The target was chloramphenicol acetyltransferase from Bacillales: MKFKFIDRENWYRKEYFEHYLQQQTTFSMTNDINISILLKNIKKKKYKLYPVFIYMVTKTVNSHREFRTCFNSEGKLGYWEEMIPSYTIFDNESSMFSSIWTQNSSSFAEFYDMYQDDVKKYNSLGKLFPKPSIPANNFPISMLPWSSFTGFNLNINNGGDFLLPIITAGKYSKKENGIFLPISIQLHHAVCDGYHASVFMNNLQKLADKSEDWL

The starting design was a 69-residue minibinder: ETWEQRQIRQIAEYLLEEYKDPDVQRMLREFLKSDGTVEGLIELIKEFKANGFYGVANAAFRQLVFFQM

The two are predicted to dock like this:
């Protein structure tokens, strides 16, 4: 897995990047994604929604450099050529959430099998981080199954240099014209703007609508 | 020990296992003597960045994000 360095001093975005990094500006966008077609196809194939959502988000992130731009462990700016999803699972034995990760794949069927194996192996170990060797190129995904939120924000005062996206889904609900999943993306303005948030949401809607092509 | 304190302690213990730099180890062990609060972990993250330990700072923040969700 390769980290591609960005020459920060000669980067055409330098002034824009430094401005928003200094301001520590993050923002979030929350959209409803119509999952009527997706949910029908998921139920037909007896898949669970969460791993399908993780796959869709990971595929979208891996298609756009701006969602993979960060500081590495040495504090150097660059982007990962590939991101690996880290996601929450509920540990029934401890009644706590755990965080695990699953290797990425271009094949949904392969990803789904690895997801099921990982959840089965690590779900009941009573640890916050039960799967070892968390890859440096991971990014966070979670689902809040209790709320069909219309807006979601995460406000953590941490110095403002976590550049990777933070993605959260809520509880889907039936509405007049379909079944909708609320999805929030939180982005750092040094690397993304409203255009990128819109691209993210539009890509997810496209994947959901064309789910028969890849499920 | 509260549920929150337990989770914060587990984050610090995970980082202790993953990051072997002597200064990072000392800072984490000193943190583990404290009450284990979210605010305390945020201050530790800032201290890591101030000392150039970006890897562990990013790892700690990532784990805090999961805990706060």
């Amino acid at each position: 897995m390769k980290f591609k360095f960005i020459d920060r001093e000669n980067w055409y975005r330098k002034e824009y990047f430094e401005h928003y990094l200094q301001q520590q500006t993050t923002f979030s966008m929350t959209n409803d994604i119509n999952i009527s077609i997706l949910l029908k196809n998921i139920k037909k194939k007896k898949y669970k929604l969460y791993p399908v959502f993780i796959y869709m988000v990971t595929k979208t992130v891996n298609s756009h450099r701006e969602f993979r731009t960060c500081f590495n462990s040495e504090g150097k700016l660059g982007y990962w050529e590939e991101m690996i999803p880290s996601y929450t699972i509920f540990d029934n034995e401890s009644s706590m959430f755990s965080s695990i990760w699953t290797q990425n794949s271009s094949s949904f069927a392969e990803f789904y099998d690895m997801y099921q194996d990982d959840v089965k192996k690590y779900n009941s170990l009573g640890k916050l981080f039960p799967k070892p060797s968390i890859p440096a190129n991971n990014f966070p995904i979670s689902m809040l199954p209790w709320s069909s939120f219309t807006g979601f924000n995460l406000n953590i005062n941490n110095g403002g240099d976590f550049l990777l996206p933070i993605i959260t889904a809520g509880k889907y609900s039936k509405k007049e014209n379909g079944i909708f999943l609320p999805i929030s993306i939180q982005l750092h303005h040094a690397v993304c703007d409203g255009y990128h948030a819109s691209v993210f949401m539009n890509n997810l809607q496209k994947l959901a609508d064309k789910s028969e092509d890849w499920l | 020990e509260t549920w929150e304190q337990r989770q914060i302690r587990q984050i610090a213990e995970y980082l202790l296992e993953e990051y072997k730099d002597p200064d990072v180890q000392r800072m984490l062990r000193e943190f583990l003597k404290s009450d284990g609060t979210v605010e305390g972990l945020i201050e530790l993250i800032k201290e890591f960045k101030a000392n150039g330990f970006y890897g562990v700072a990013n790892a700690a923040f990532r784990q805090l994000v999961f805990f706060q969700m």

All structures were computed, so every effect on binding was a prediction rather than a measurement.

## Candidate 1: position 62

The first edit changed arginine 62 to threonine in the binder's helix 4, where the arginine lay against the target's Phe162. With this edit, the binder was predicted to end up binding about as well as before.

Thr62 only grazed the target's Asn138 and Phe162, which suggested that the arginine had contributed little. The parent sequence, meaning the best design so far, stayed unchanged.

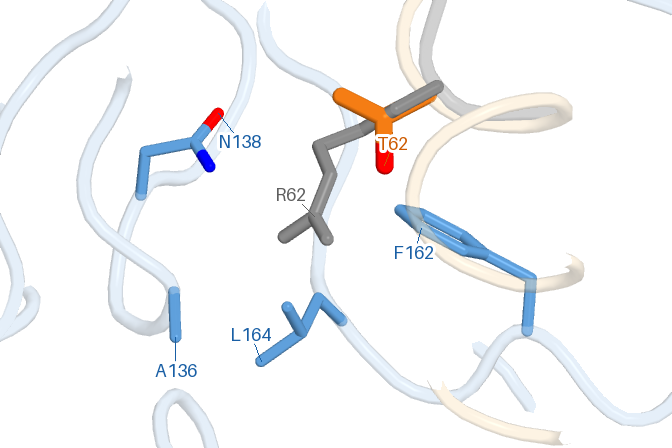
Arginine 62 (gray) to threonine (orange), with the target's Ala136, Asn138, Phe162 and Leu164 in blue. Each close-up shows one of several predicted models, with close polar atoms joined by dashes; the text goes by what most predictions agree on, which may be fewer bonds.

## Candidate 2: position 45

This candidate changed isoleucine 45 to asparagine in helix 3. The isoleucine made only glancing contact with the target's Asn158. As far as predicted binding went, the edit was detrimental, and it was dropped.

Asn45 could not be placed reliably against the target, so contacts offered no explanation. Possibly the isoleucine supported the binder's own fold, a job poorly suited to a polar residue that tends to disfavor helices.

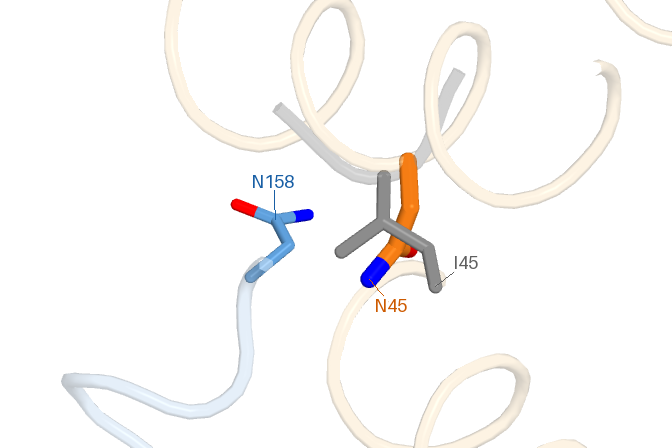
Isoleucine 45 to asparagine, with the target's Asn158.

## Candidate 3: position 61

In helix 4, changing phenylalanine 61 to arginine replaced a ring that rested on the target's Ile156 and Phe162. If adopted, the edit was expected only to match the parent sequence in binding, so the parent stayed.

Arg61 touched the target's Phe162 and hydrogen-bonded to the backbone of its Asn158. The binder's Gln10 and Tyr14 gained hydrogen bonds to the target backbone but lost their respective packing against its Leu128 and Phe129. Gains and losses may have cancelled.

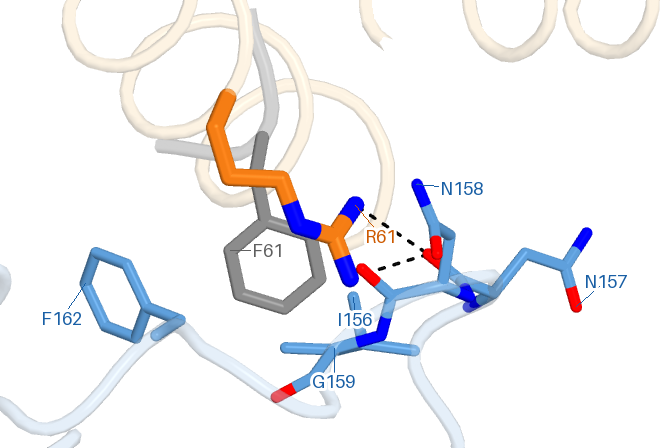
Phenylalanine 61 to arginine, with the target's Ile156, Asn158 and Phe162.

## Candidate 4: position 61 again

The next edit, phenylalanine 61 to glutamine, removed the same ring from the target's Ile156 and Phe162. Applied to this binder, it was predicted to benefit binding, and the candidate became the parent sequence.

Like arginine, Gln61 touched the target's Phe162 and bonded to its Asn158 backbone, with similar gains elsewhere. However, it also hydrogen-bonded to the target's Asp161, and the binder's Tyr14 stayed against the target's Phe129. A compact, neutral amide probably fitted this polar edge better than either a ring or a long charged chain.

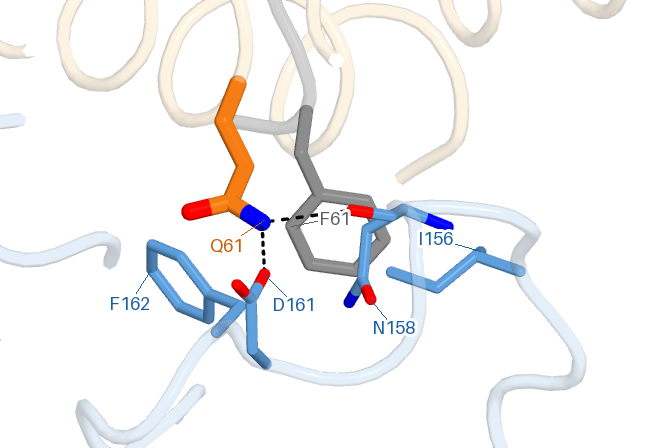
Phenylalanine 61 to glutamine, with the target's Asn158, Asp161 and Phe162.

## Candidate 5: position 62

This candidate changed arginine 62 to phenylalanine. In the new parent, the arginine touched the target's Phe162 and hydrogen-bonded to its Ala136 backbone. Judged against the parent sequence, the edit conferred improved predicted binding, and it was carried forward.

Phe62 settled among the target's Ser86, Asn138, Phe139, Pro140 and Phe162. The ring probably buried nonpolar surface that flexible arginine and short threonine had left uncovered, outweighing the lost hydrogen bond.

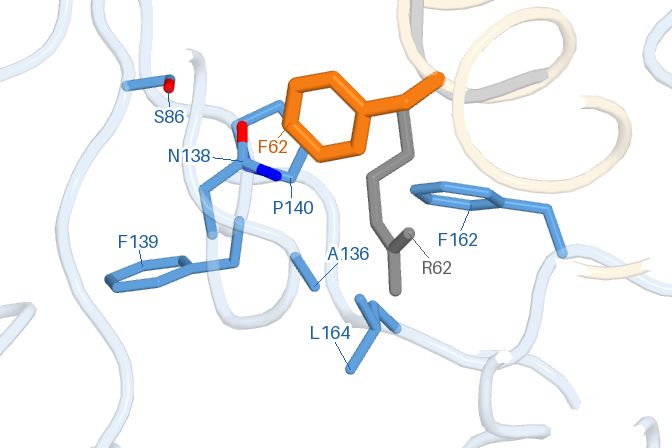
Arginine 62 to phenylalanine, with the target's Ser86, Asn138, Phe139, Pro140 and Phe162.

## Candidate 6: positions 3, 62 and 65

Three edits came together: tryptophan 3 to tyrosine, phenylalanine 62 to arginine and valine 65 to isoleucine. Trp3, in helix 1, lay on the target's Met96, Phe62 occupied the pocket just described, and Val65, in helix 4, touched the target's Ile156, Asn158, Phe162 and Ile166. When the combination was examined, computed binding was essentially unaffected, and the parent sequence stayed.

Tyr3 only brushed Met96, Arg62 resumed its earlier contacts, and Ile65 kept valine's partners. Restoring arginine alone would have undone the previous gain, so the other edits may have compensated, though the contacts did not show how.

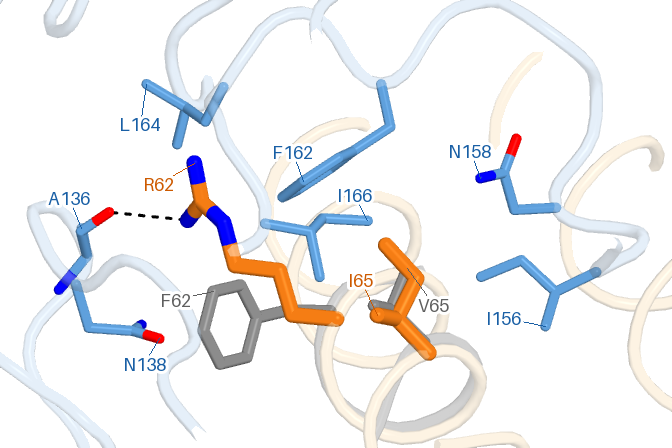
Phenylalanine 62 to arginine and valine 65 to isoleucine, with the target's Ala136, Ile156, Phe162 and Ile166.

## Candidate 7: position 59

Changing alanine 59 to methionine lengthened a helix 4 side chain that had no consistent contact with the target. With this edit, the binder ended up with better predicted binding, and the methionine was kept.

Met59 reached the target's Ile134, while the binder's Glu18 gained a hydrogen bond to the backbone of Ser133 in the same target loop. The flexible, nonpolar chain likely bridged a gap that alanine was too short to span.

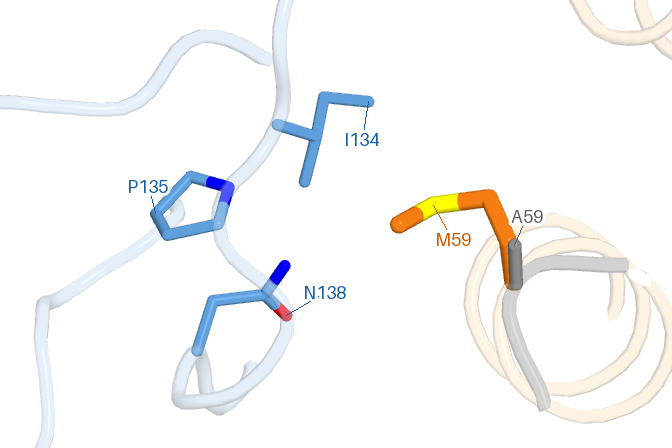
Alanine 59 to methionine, with the target's Ile134, Pro135 and Asn138.

## Candidate 8: positions 3 and 67

This candidate paired tryptophan 3 to arginine with phenylalanine 67 to methionine. By now Trp3 only skimmed the target's Met96, while Phe67, in helix 4, leaned on the target's Leu128. As far as modeled binding went, the pair was beneficial, and both edits entered the parent sequence.

Arg3 lay against Met96, and Met67 touched Leu128 only lightly. In helix 1, Gln7 gained contact with the target's Leu128 and Gln10 bonded to the target's Gly126 backbone. Removing bulky rings may have let that helix settle against the target loop, but neither edit could be credited alone.

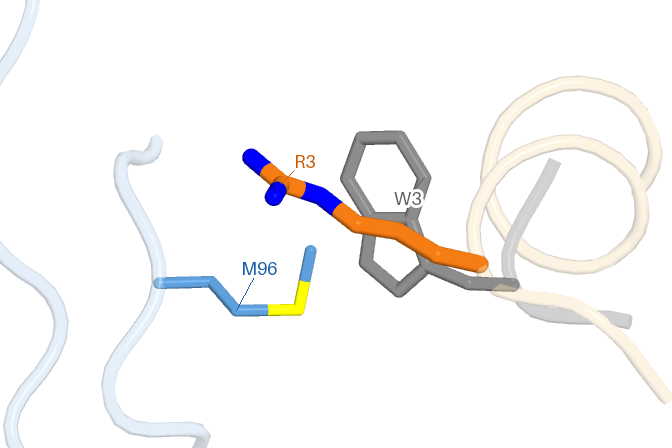
Tryptophan 3 to arginine, with the target's Met96.

## Candidate 9: positions 10, 66 and 68

The edits were glutamine 10 to glutamate, phenylalanine 66 to isoleucine and glutamine 68 to tyrosine. Gln10 touched the target's Lys127 and bonded to the backbone on either side of it. In helix 4, Phe66 covered the target's Ser86, Tyr87, Thr88, Ser99, Phe129 and Pro140, while Gln68 touched the target's Ile156 and bonded to its Asn157 backbone. If the edits went ahead, the parent sequence was predicted to be outperformed as a binder, so all were kept.

Glu10 lay against the target's Leu128 and bonded to its backbone. Ile66 retained just the target's Ser99 and Phe129, and Tyr68 lay along the target's Ile156 and Asn157, hydrogen-bonding to the latter. The binder's Phe62 and Met69 newly reached the target's Ile134 and Ile141, respectively, while Arg3 left Met96. A smaller residue at 66 may have let its neighbors seat more closely, although no edit was isolated.

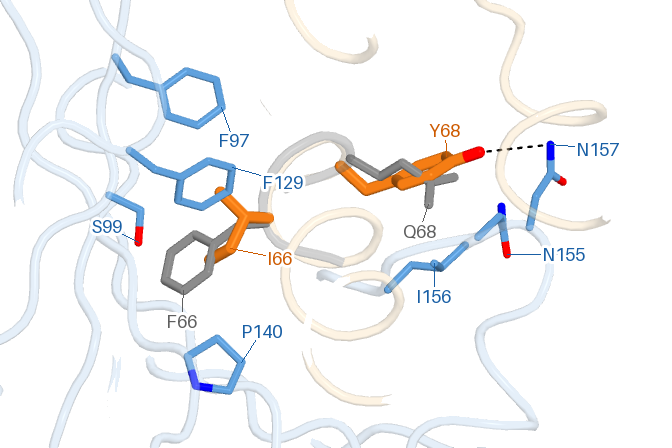
Phenylalanine 66 to isoleucine and glutamine 68 to tyrosine, with the target's Ser99, Phe129, Ile156 and Asn157.

## Candidate 10: positions 68 and 69

At the binder's C-terminus, the edits were tyrosine 68 to asparagine and methionine 69 to lysine. Tyr68 engaged the target's Ile156 and Asn157, and Met69 nestled among the target's Pro140, Ile141, Ser142 and Ile166. Applied to this binder, the pair was predicted to harm binding and was discarded.

Asn68 kept only Ile156. Lys69 hydrogen-bonded to Ser142 and touched the target's Leu154, but lost methionine's nonpolar partners. The new bond probably could not repay the lost packing, though either edit might have been responsible.

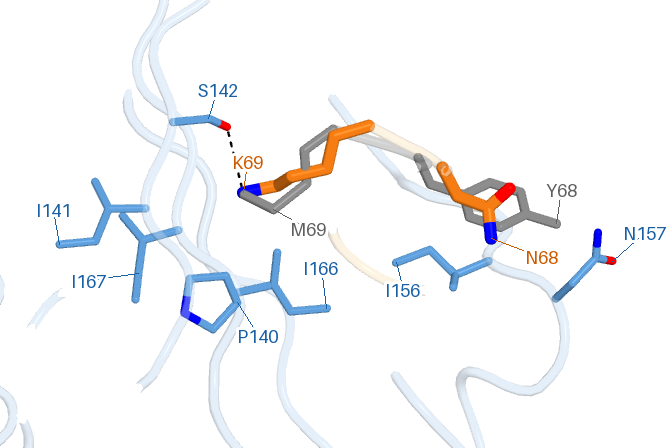
Tyrosine 68 to asparagine and methionine 69 to lysine, with the target's Pro140, Ser142, Ile156, Asn157 and Ile166.

## Candidate 11: positions 42 and 63

This candidate changed isoleucine 42 to serine and glutamine 63 to valine. Ile42, in helix 3, rested on the target's Asn157 and Asn158, and Gln63, in helix 4, on its Phe129. Judged against the parent sequence, the edits conferred diminished predicted binding, and neither was kept.

Ser42 hydrogen-bonded to Asn157, but the binder's Tyr68 lost its hold on that residue. Val63 still touched Phe129. Serine may have disturbed the arrangement around Asn157, or valine, a weaker helix former, may have unsettled helix 4.

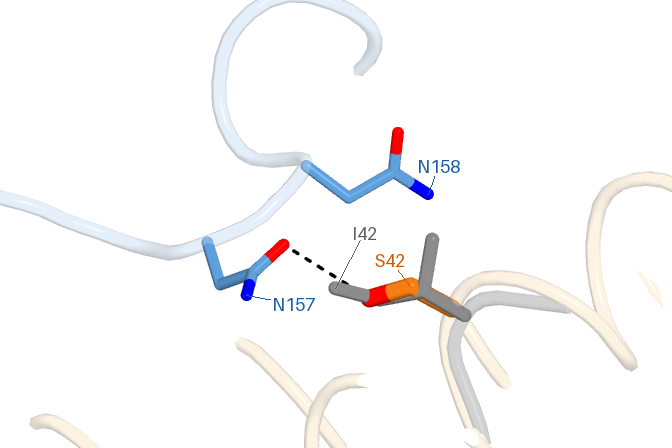
Isoleucine 42 to serine, with the target's Asn157 and Asn158.

## Candidate 12: position 66

Here the edit examined was isoleucine 66 to methionine, at a residue touching the target's Ser99 and Phe129. Predicted binding was essentially unaffected by it, and isoleucine stayed.

Met66 kept those partners and added the target's Pro140, but the binder's Gln61 lost its bond to the target's Asn158 backbone. The extra packing may simply have balanced that loss.

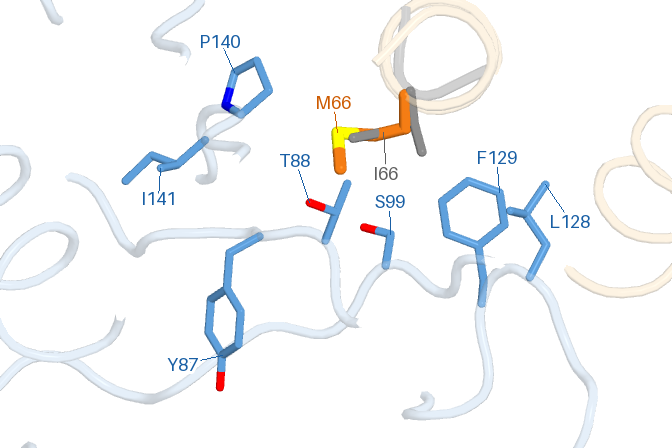
Isoleucine 66 to methionine, with the target's Ser99, Phe129 and Pro140.

## Candidate 13: position 11

In helix 1, changing isoleucine 11 to leucine reshaped a side chain that sat against the target's Phe129. With this edit, the binder was predicted to end up binding worse, so the parent sequence stood.

Leu11 still touched Phe129, leaving the result unexplained by contacts. These isomers branch at different carbons, so the fit against the ring, or within the binder, may have depended on shape.

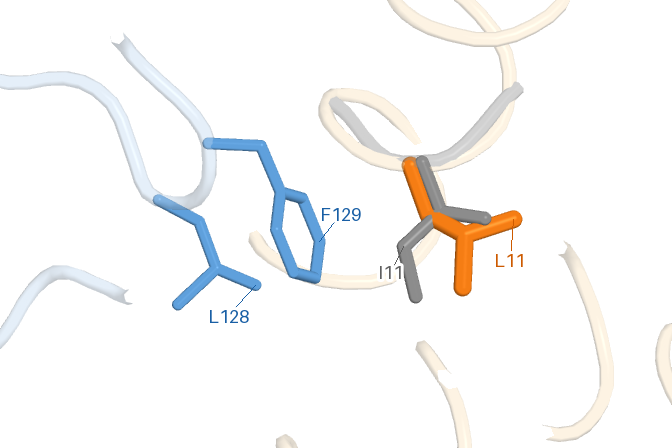
Isoleucine 11 to leucine, with the target's Leu128 and Phe129.

## Candidate 14: position 62

Changing phenylalanine 62 to tryptophan enlarged the ring lying among the target's Ser86, Ile134, Asn138, Pro140 and Phe162. As far as computed binding went, the edit was detrimental, and it was rejected.

Trp62 hydrogen-bonded to Asn138 and reached the target's Phe129 but left Pro140, while the binder's Ile66 lost the target's Ser99. The pocket that favored phenylalanine over arginine was probably too tight to take an indole without displacing neighbors.

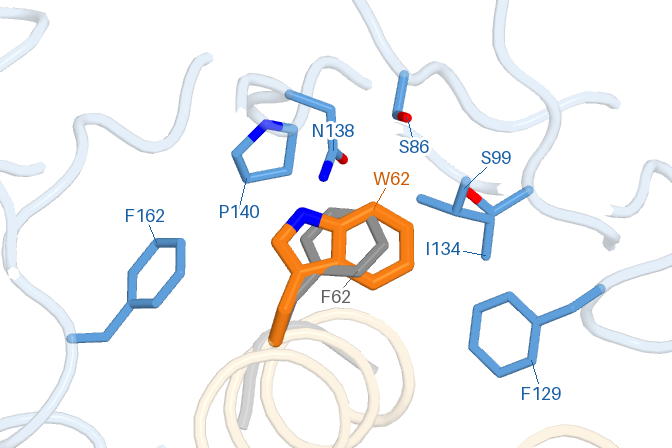
Phenylalanine 62 to tryptophan, with the target's Ser99, Phe129, Asn138, Pro140 and Phe162.

## Candidate 15: positions 7 and 49

The edits were glutamine 7 to methionine and lysine 49 to arginine. Gln7 touched the target's Leu128, and Lys49, in helix 3, formed a salt bridge with the target's Asp161. If both went ahead, the parent sequence was expected to be matched as a binder, so it was retained.

Met7 added contact with the target's Phe97, whereas Arg49 scarcely reached Asp161. Added packing may have offset the lost salt bridge, or neither may have mattered much.

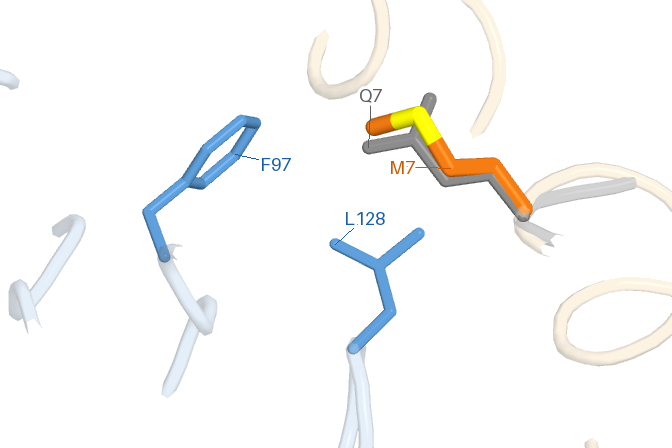
Glutamine 7 to methionine, with the target's Phe97 and Leu128.

## Candidate 16: position 54

In helix 4, changing tyrosine 54 to glutamine removed a ring lying along the target's Ser73, Glu74 and Gly75. Applied to this binder, the edit was predicted to be neutral for binding and was not adopted.

Gln54 touched the same residues, suggesting that this polar target loop had no particular need for an aromatic partner.

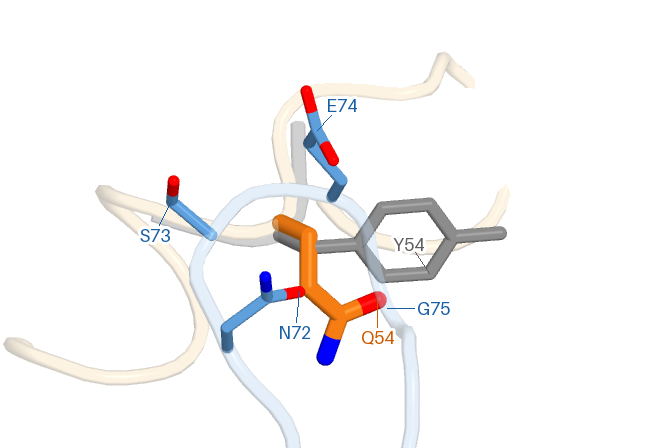
Tyrosine 54 to glutamine, with the target's Asn72, Ser73, Glu74 and Gly75.

## The final design and the target's preferences

Candidate 9 was the best overall and was predicted to bind far better than the start. It carried Arg3, Glu10, Met59, Gln61, Phe62, Ile66, Met67 and Tyr68 in place of the original residues.

Its sequence was: ETREQRQIREIAEYLLEEYKDPDVQRMLREFLKSDGTVEGLIELIKEFKANGFYGVANMAQFQLVIMYM

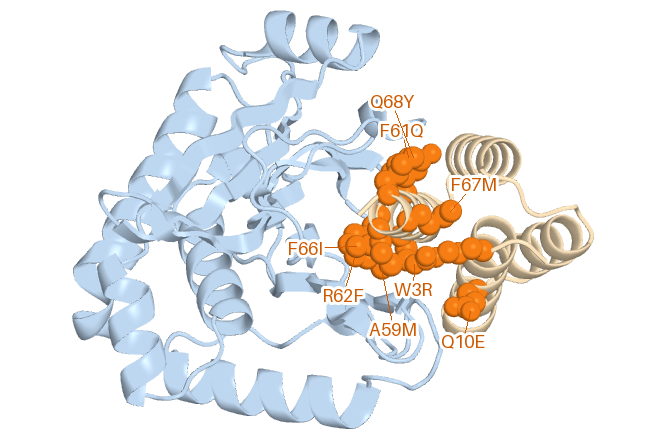
The final complex, with the target in pale blue, the binder in pale orange and side chains that differed from the start as orange spheres.

The predictions favored an interface carried mainly by helix 4. The clearest evidence came from single edits, which supported phenylalanine at 62 against the target's Pro140 and Phe162, a neutral amide at 61 beside its Asn158 and Asp161, and a long nonpolar chain at 59 reaching its Ile134. Helix 1 covered the target's Leu128 and Phe129, with isoleucine preferred at 11.

Grouped edits gave less certain support for tyrosine at 68 and isoleucine at 42 around the target's Asn157, and for methionine at 69 on its nonpolar strand residues. Position 66 accepted isoleucine or methionine, and 54 accepted tyrosine or glutamine.

The predictions argued against an oversized ring at 62, leucine at 11 and asparagine at 45. They also disfavored serine at 42 with valine at 63, and asparagine at 68 with lysine at 69. On this target, a new hydrogen bond tended not to improve predicted binding when it came at the expense of established packing.